# Single replacements in a minibinder against an Actinomycetes SRPBCC family protein

Target, an SRPBCC family protein from Actinomycetes (possibly one domain of it): MHTTIACIIVCKSLRQKGTLMRRVYVSTIFDQPIDVVWASLGDFHRVDKWIRIVHASSVEGAGTEQLPTIGSIRRLTVGEDRHTTRERLVSYDSRARRMTYDLPDAPPFGMTEYLGTIHAVPVTDSHKTFVEWYGQYTCASADEAPTIEDKLRGIYTVFLGDLRDHLTEMASVTPVA

Starting minibinder: MSRRLRRALDVLIQQLPIYLAEEVEDYREAVRDARAGRSEESLGEVRERFIEGVLQIFANFAENVDWAIKMFGRKDDDR

Computed backbone of the complex, before any changes:
């Protein structure tokens, strides 16, 4: 219920601005089972463990980092220049293994609004994991939309590759007999 | 070339034929409309808009390649 209501509210806000809501979508399959994948992917406040260009991740304000809290903000130190970006957890469904996040500050690349969704689903006959990552966004200039879409597609693809490398590296360092 | 930059460039390269095919289809439709008298554009204007669209596709590609190099092109990303 809360996840559905939050998504409806965000979509309604985007349409009120009279700007076409746009969508970018990436998916892939991981060889590891769902609990292994989600232990990294679903750890909202520790993306620095697997996203290579994120050098630090912390919870803004007081609180525990053991469980994702709706409304909490991850403060990320990103890239060679160590710039800061903030991302806010909008919804988290641990049973469905789906989370949604937005940007409390002005979005990059000329976007005006942004909502990201990450969702992991077990592939039951192979014990692999399907992951999808998609963004919903608006921008002031239709001329910029193709470059924004390609940047987001590139980011999701690269970060999912980082996760794959991370999970593969973990298996190599600690082999199971 | 770093693995991350390679992945980003592959994504950008994969999109080019999609954008070009869309531009060609828009051109074909615009020609049909101009010939049928359903458009205020002349055939010359349709051709010029098509050429501009193709040039913009490659300009956008170049911008995104530059961004990808800056974002993912560091040597410590080669692991």
């Amino acid at each position: 219920m809360h996840t559905t209501i939050a998504c409806i509210i965000v979509c309604k806000s985007l349409r009120q601005k009279g700007t076409l809501m746009r969508r970018v979508y990436v998916s892939t399959i991981f060889d590891q089972p769902i609990d292994v994948v989600w232990a990294s992917l679903g750890d909202f406040h520790r993306v620095d463990k697997w996203i290579r260009i994120v050098h630090a991740s912390s919870v803004e304000g007081a609180g525990t980092e053991q469980l994702p809290t709706i409304g909490s903000i991850r403060r990320l130190t990103v890239g060679e220049d160590r710039h800061t970006t903030r991302e806010r957890l909008v919804s988290y469904d641990s049973r469905a293994r789906r989370m949604t996040y937005d940007l409390p500050d002005a979005p990059p690349f000329g976007m005006t609004e942004y909502l990201g969704t990450i969702h992991a689903v077990p592939v039951t006959d192979s014990h692999k994991t399907f992951v999808e990552w998609y963004g919903q966004y608006t921008c002031a200039s239709a001329d910029e939309a193709p470059t924004i879409e390609d940047k987001l597609r590139g980011i999701y693809t690269v970060f999912l590759g980082d996760l794959r490398d991370h999970l593969t590296e973990m298996a190599s360092v600690t082999p199971v007999a | 070339m770093s693995r991350r930059l390679r992945r980003a460039l592959d994504v950008l390269i994969q999109q080019l034929p999609i954008y070009l095919a869309e531009e060609v289809e828009d051109y074909r439709e615009a020609v049909r409309d101009a010939r049928a008298g359903r458009s205020e554009e002349s055939l010359g204007e349709v051709r010029e808009r098509f050429i501009e669209g193709v040039l913009q596709i490659f300009a956008n590609f170049a911008e995104n390649v530059d961004w990808a190099i800056k974002m993912f092109g560091r040597k410590d990303d080669d692991r």

Every structure and every judgment about binding below comes from computation, not from experiment.

## 1. W67E

Replacing W67 with glutamate is computed to be strongly unfavorable relative to the parent, the best design so far and here the starting sequence. W67, on binder helix 2, rests against target F109, K151 and I155, and without it no reliable complex is predicted. Glutamate could in principle pair with the lysine, but it probably cannot stand in for a broad ring on this largely nonpolar patch. W67 is retained.

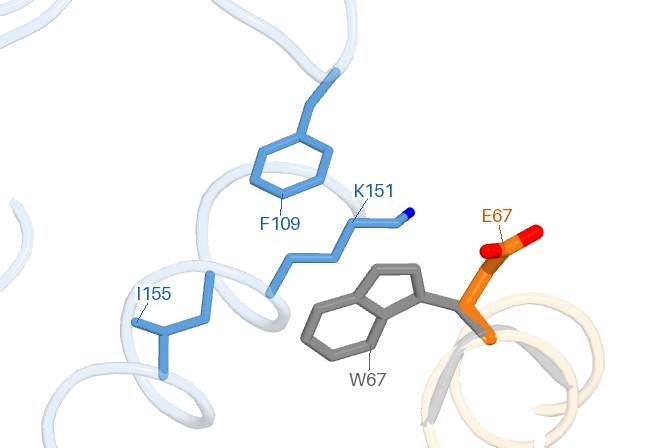
W67E beside target F109, K151 and I155, with the variant laid onto the parent's pose and, as in all close-ups, the old side chain gray, the new one orange and target residues blue. In every panel, a dashed line is a polar contact in that particular model; only those that persist from model to model count as bonds in the text.

## 2. Y19V

The Y19V variant ranks far lower than the parent. Y19, on binder helix 1, lies against target D150 and forms a hydrogen bond to it, whereas the valine variant has no dependable placement on the target. Valine is short and has no polar group, so the likely cost is the loss of a side chain that can reach and pair with the aspartate. The replacement is discarded.

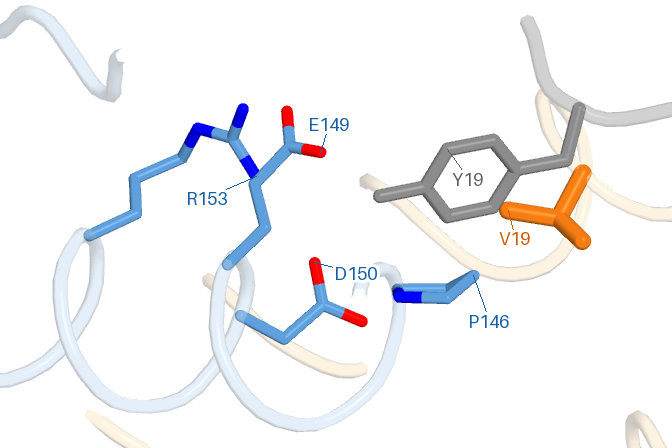
Y19V with target P146, E149, D150 and R153.

## 3. Y19R

Arginine at the same position, Y19R, is computed to be favorable. Where tyrosine hydrogen-bonds to target D150, arginine forms salt bridges with both E149 and D150 and leans on P146. Elsewhere, binder Q15 gains contact with target D150 and a hydrogen bond to R153, and binder N60 trades packing against target T147 for a hydrogen bond.

Pairing with two acids appears to outweigh the closeness of R19 to the positive target R153. Together with the valine result, this suggests that the site suits a long hydrogen-bond donor, preferably a positively charged one. The Y19R design becomes the parent.

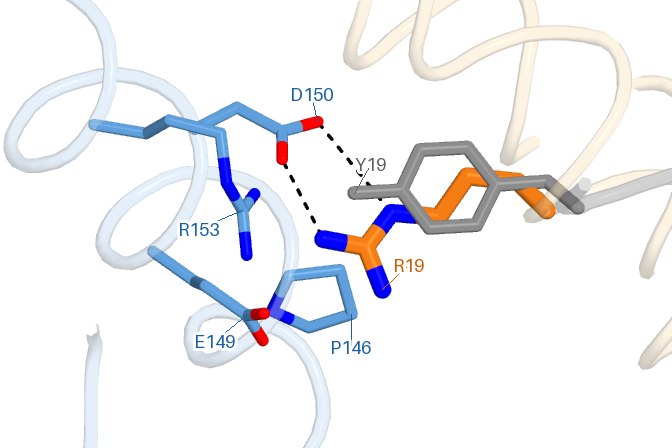
Y19R with target P146, E149, D150 and R153.

## 4. D66A

D66A ranks far below the parent. D66, on binder helix 2, makes no persistent contact with the target, yet the alanine variant yields no trustworthy complex. The contacts do not explain this result. An indirect role, such as supporting the binder's fold next to W67, is possible but unproven. D66 stays.

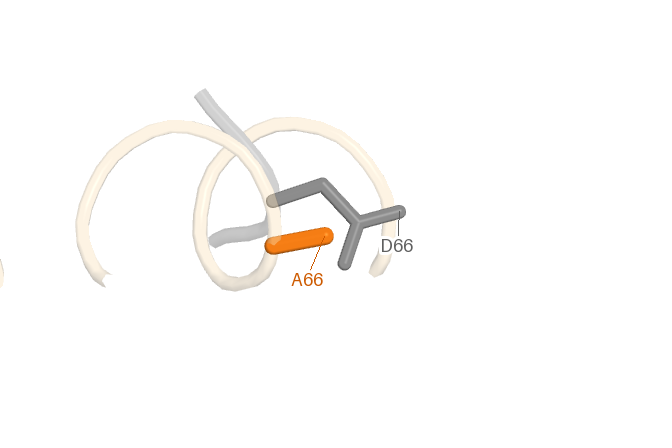
D66A, with the variant laid onto the parent's pose and no target residue near enough to draw.

## 5. A30G

With A30G, the ranking is essentially unchanged. Neither alanine nor glycine at this position in binder helix 1 engages the target consistently. Glycine generally destabilizes helices, but no such penalty is evident in this comparison. The parent keeps A30.

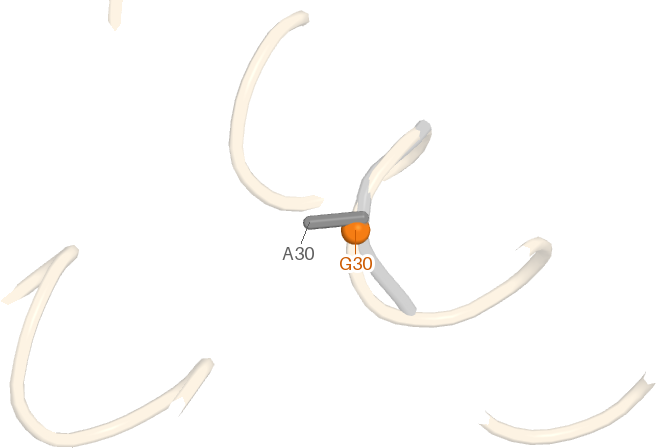
A30G, with the parent laid onto the variant's pose and no target residue near enough to draw.

## 6. Q15Y

The replacement Q15Y is computed to be unfavorable. Q15, on binder helix 1, touches target D150 and R153 and hydrogen-bonds to the latter, while tyrosine keeps only the packing against R153. Binder V11 also loses contact with target G154, and binder N64 no longer packs against target T147. A flexible amide seems to fit this charged surface better than a bulky ring, which may also nudge neighboring contacts apart. Q15 is kept.

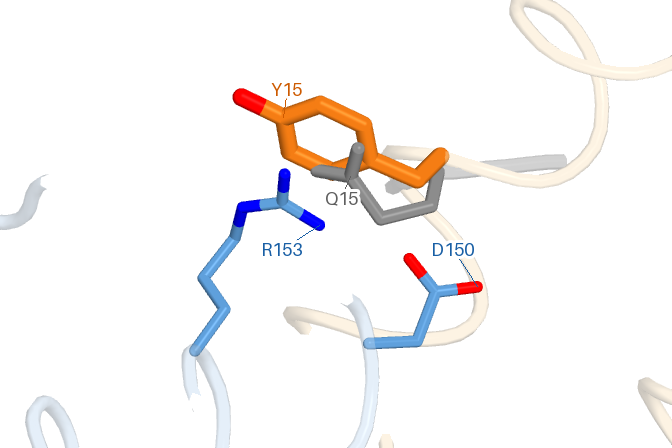
Q15Y with target D150 and R153.

## 7. A36E

A36E ranks about level with the parent. This position on binder helix 1 has no lasting contact with the target as either alanine or glutamate, so the added charge finds no partner there. In the variant, binder R79 comes close to the like-charged target R52, without an evident effect on the outcome. The replacement is not carried forward.

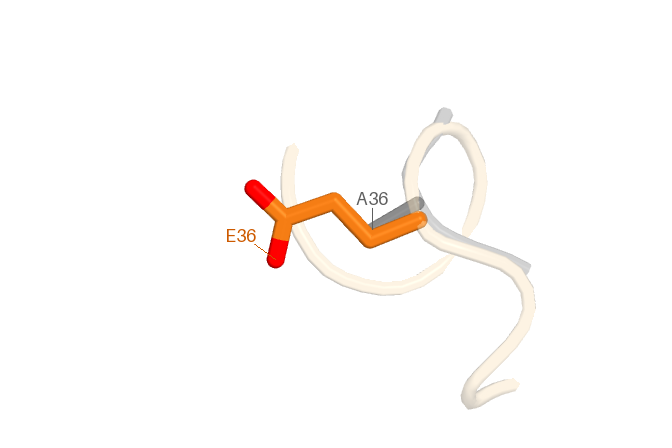
A36E, with no target residue near enough to draw.

## 8. F72Y

Adding a hydroxyl group through F72Y is computed to be highly unfavorable. In the parent, F72 on binder helix 2 sits against target I53, I155 and V158, and the tyrosine variant cannot be placed with confidence. All three partners are aliphatic, so the hydroxyl may be crowded or buried without a hydrogen-bond partner. F72 is retained.

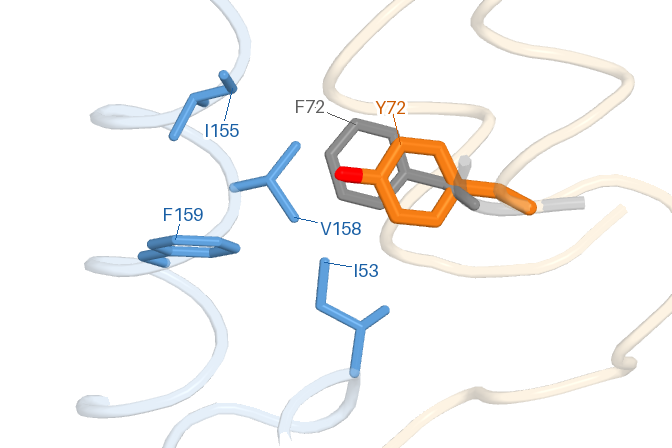
F72Y near target I53, I155, V158 and F159, with the variant laid onto the parent's pose.

## 9. E63V

The E63V variant ranks much lower than the parent. E63, on binder helix 2, forms a salt bridge with target K151, and no well-defined complex emerges with valine. The lost charge pair is a plausible cause, although the branched side chain of valine is also poorly suited to a helix. The parent keeps E63.

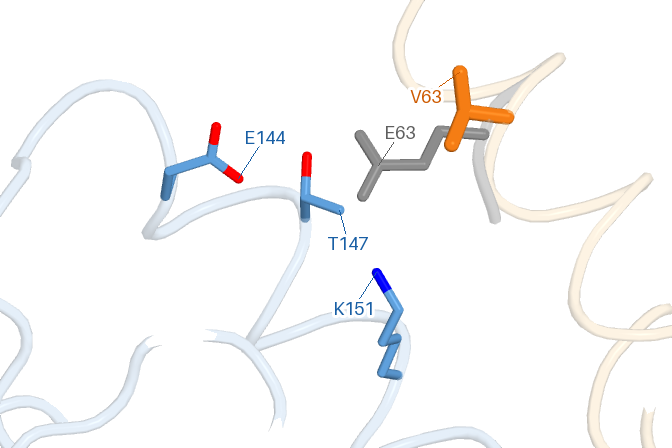
E63V near target E144, T147 and K151, with the variant laid onto the parent's pose.

## 10. R74A

R74A is computed to be roughly neutral. R74, in the binder loop after helix 2, touches target E80 and forms a salt bridge with it. Alanine preserves the contact but not the bridge. A charge pair between two loops is probably mobile and exposed to water, which would explain why it contributes so little. The parent is unchanged.

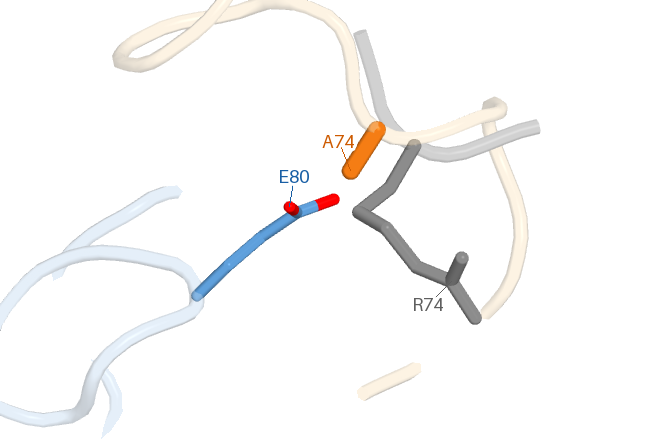
R74A with target E80.

## 11. A8V

Enlarging A8 to valine gives a variant that ranks lower. A8, on binder helix 1, only grazes target V158, whereas valine presses against target G154. The new contact brings no benefit, perhaps because the binder helix passes close to the target backbone here and leaves little room for a branched side chain. A8 stays.

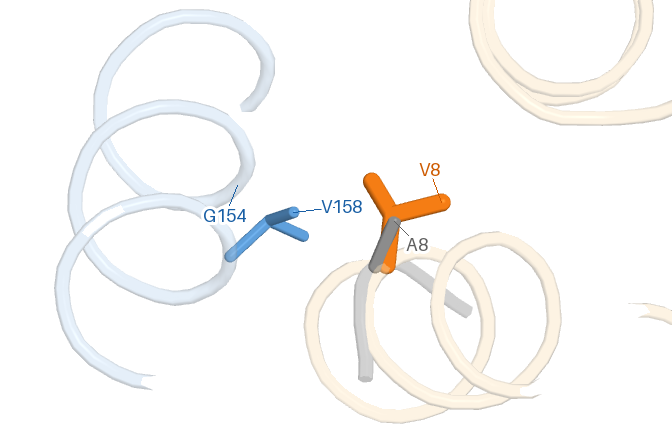
A8V with target G154 and V158.

## 12. R4Q

R4Q is computed to be strongly favorable. In the parent, R4 on binder helix 1 lies against target R52, V158 and D162, which puts its positive charge near that of R52. Glutamine keeps all three contacts, removes the clash of charges and forms a hydrogen bond to D162. The gain probably reflects a neutral amide that can serve the acid without repelling the nearby arginine. The replacement is carried forward, making R4Q/Y19R the parent.

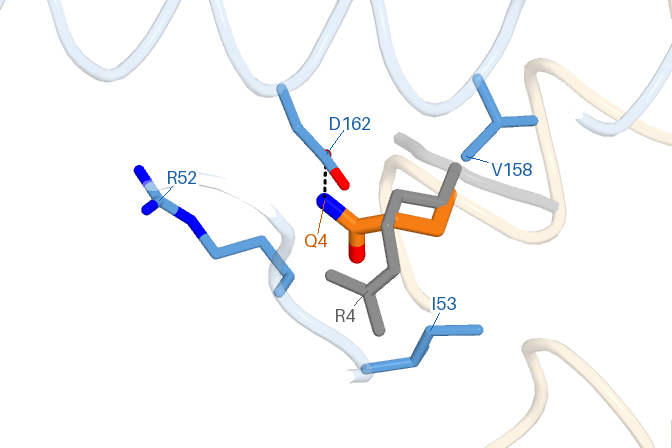
R4Q with target R52, I53, V158 and D162.

## 13. F72L

Against this parent, F72L ranks far lower. The packing of binder F72 against target I53, I155 and V158 gives way to a prediction with no reliable binding arrangement. Leucine is nonpolar but smaller and not flat, so hydrophobic character alone appears insufficient. Taken with the tyrosine variant, the result points to a close match of size and shape. F72 is kept.

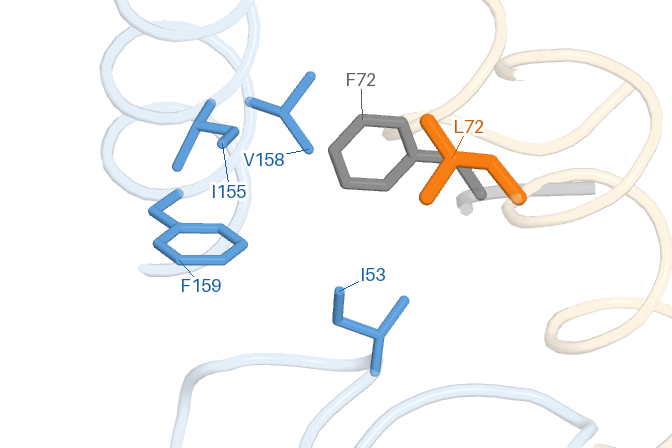
F72L near target I53, I155, V158 and F159, with the variant laid onto the parent's pose.

## 14. F72M

Methionine at this position, F72M, is computed to be very unfavorable. The binder is modelled in a different pose, with M72 against target I70 and G71 instead of the I53, I155 and V158 patch occupied by phenylalanine. These contacts belong to another arrangement and do not extend the original interface. The three variants at this position suggest that a rigid, unsubstituted aromatic ring helps hold the binder in place. F72 remains.

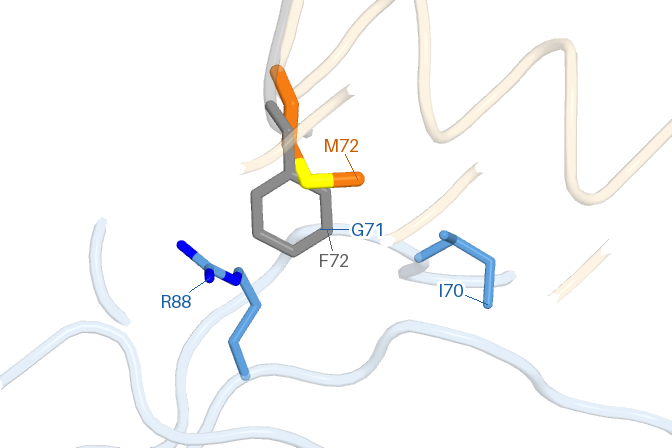
F72M with target I70, G71 and R88, with the parent laid onto the variant's pose.

## 15. E63N

E63N ranks far below the parent. The salt bridge from binder E63 to target K151 is no longer possible, and the position of the binder becomes uncertain. Asparagine is polar, yet like valine it is uncharged and shorter than glutamate. Both results fit a need for a negative charge that reaches K151, though they do not separate charge from length or helix preference. E63 is retained.

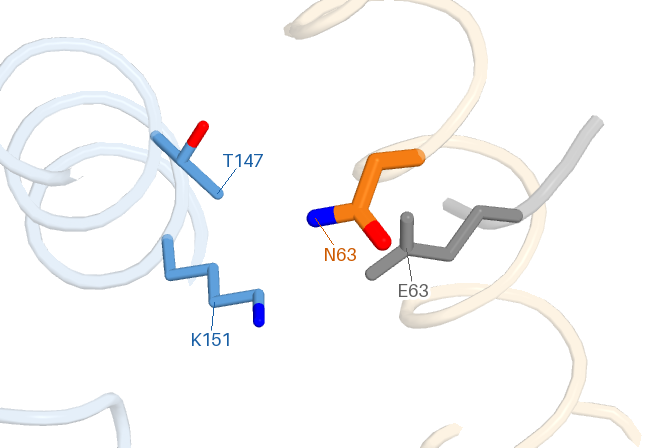
E63N with target T147 and K151.

## The resulting design and what the target favors

The best design overall is R4Q/Y19R, which ranks far higher than the starting design and has a confidently predicted interface.

Final sequence: MSRQLRRALDVLIQQLPIRLAEEVEDYREAVRDARAGRSEESLGEVRERFIEGVLQIFANFAENVDWAIKMFGRKDDDR

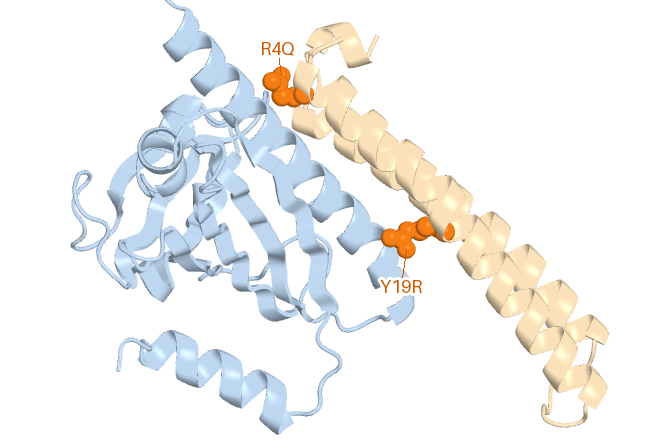
The whole final complex, with the target pale blue, the binder pale orange and the side chains that differ from the start as orange spheres.

On binder helix 2, the predictions favor tryptophan at 67 against target F109, K151 and I155, phenylalanine at 72 against target I53, I155 and V158, and glutamate at 63 paired with target K151. Aspartate at 66 is also preferred to alanine, for reasons the contacts leave open.

On binder helix 1, they favor a neutral amide at 4 beside target R52 and D162, a small residue at 8, glutamine at 15 against target D150 and R153, and arginine at 19 facing target E149 and D150. Binder R3, R7, V11, L12, N60, N64 and M71 also meet the target in the model, but their importance is untested. Binder positions 30, 36 and 74 tolerate the replacements tried.

For predicted binding, the changes to avoid are removing either aromatic anchor, adding a hydroxyl at 72, putting short uncharged residues at 19 or 63, adding bulk at 8 or 15, and placing a positive charge at 4 next to target R52.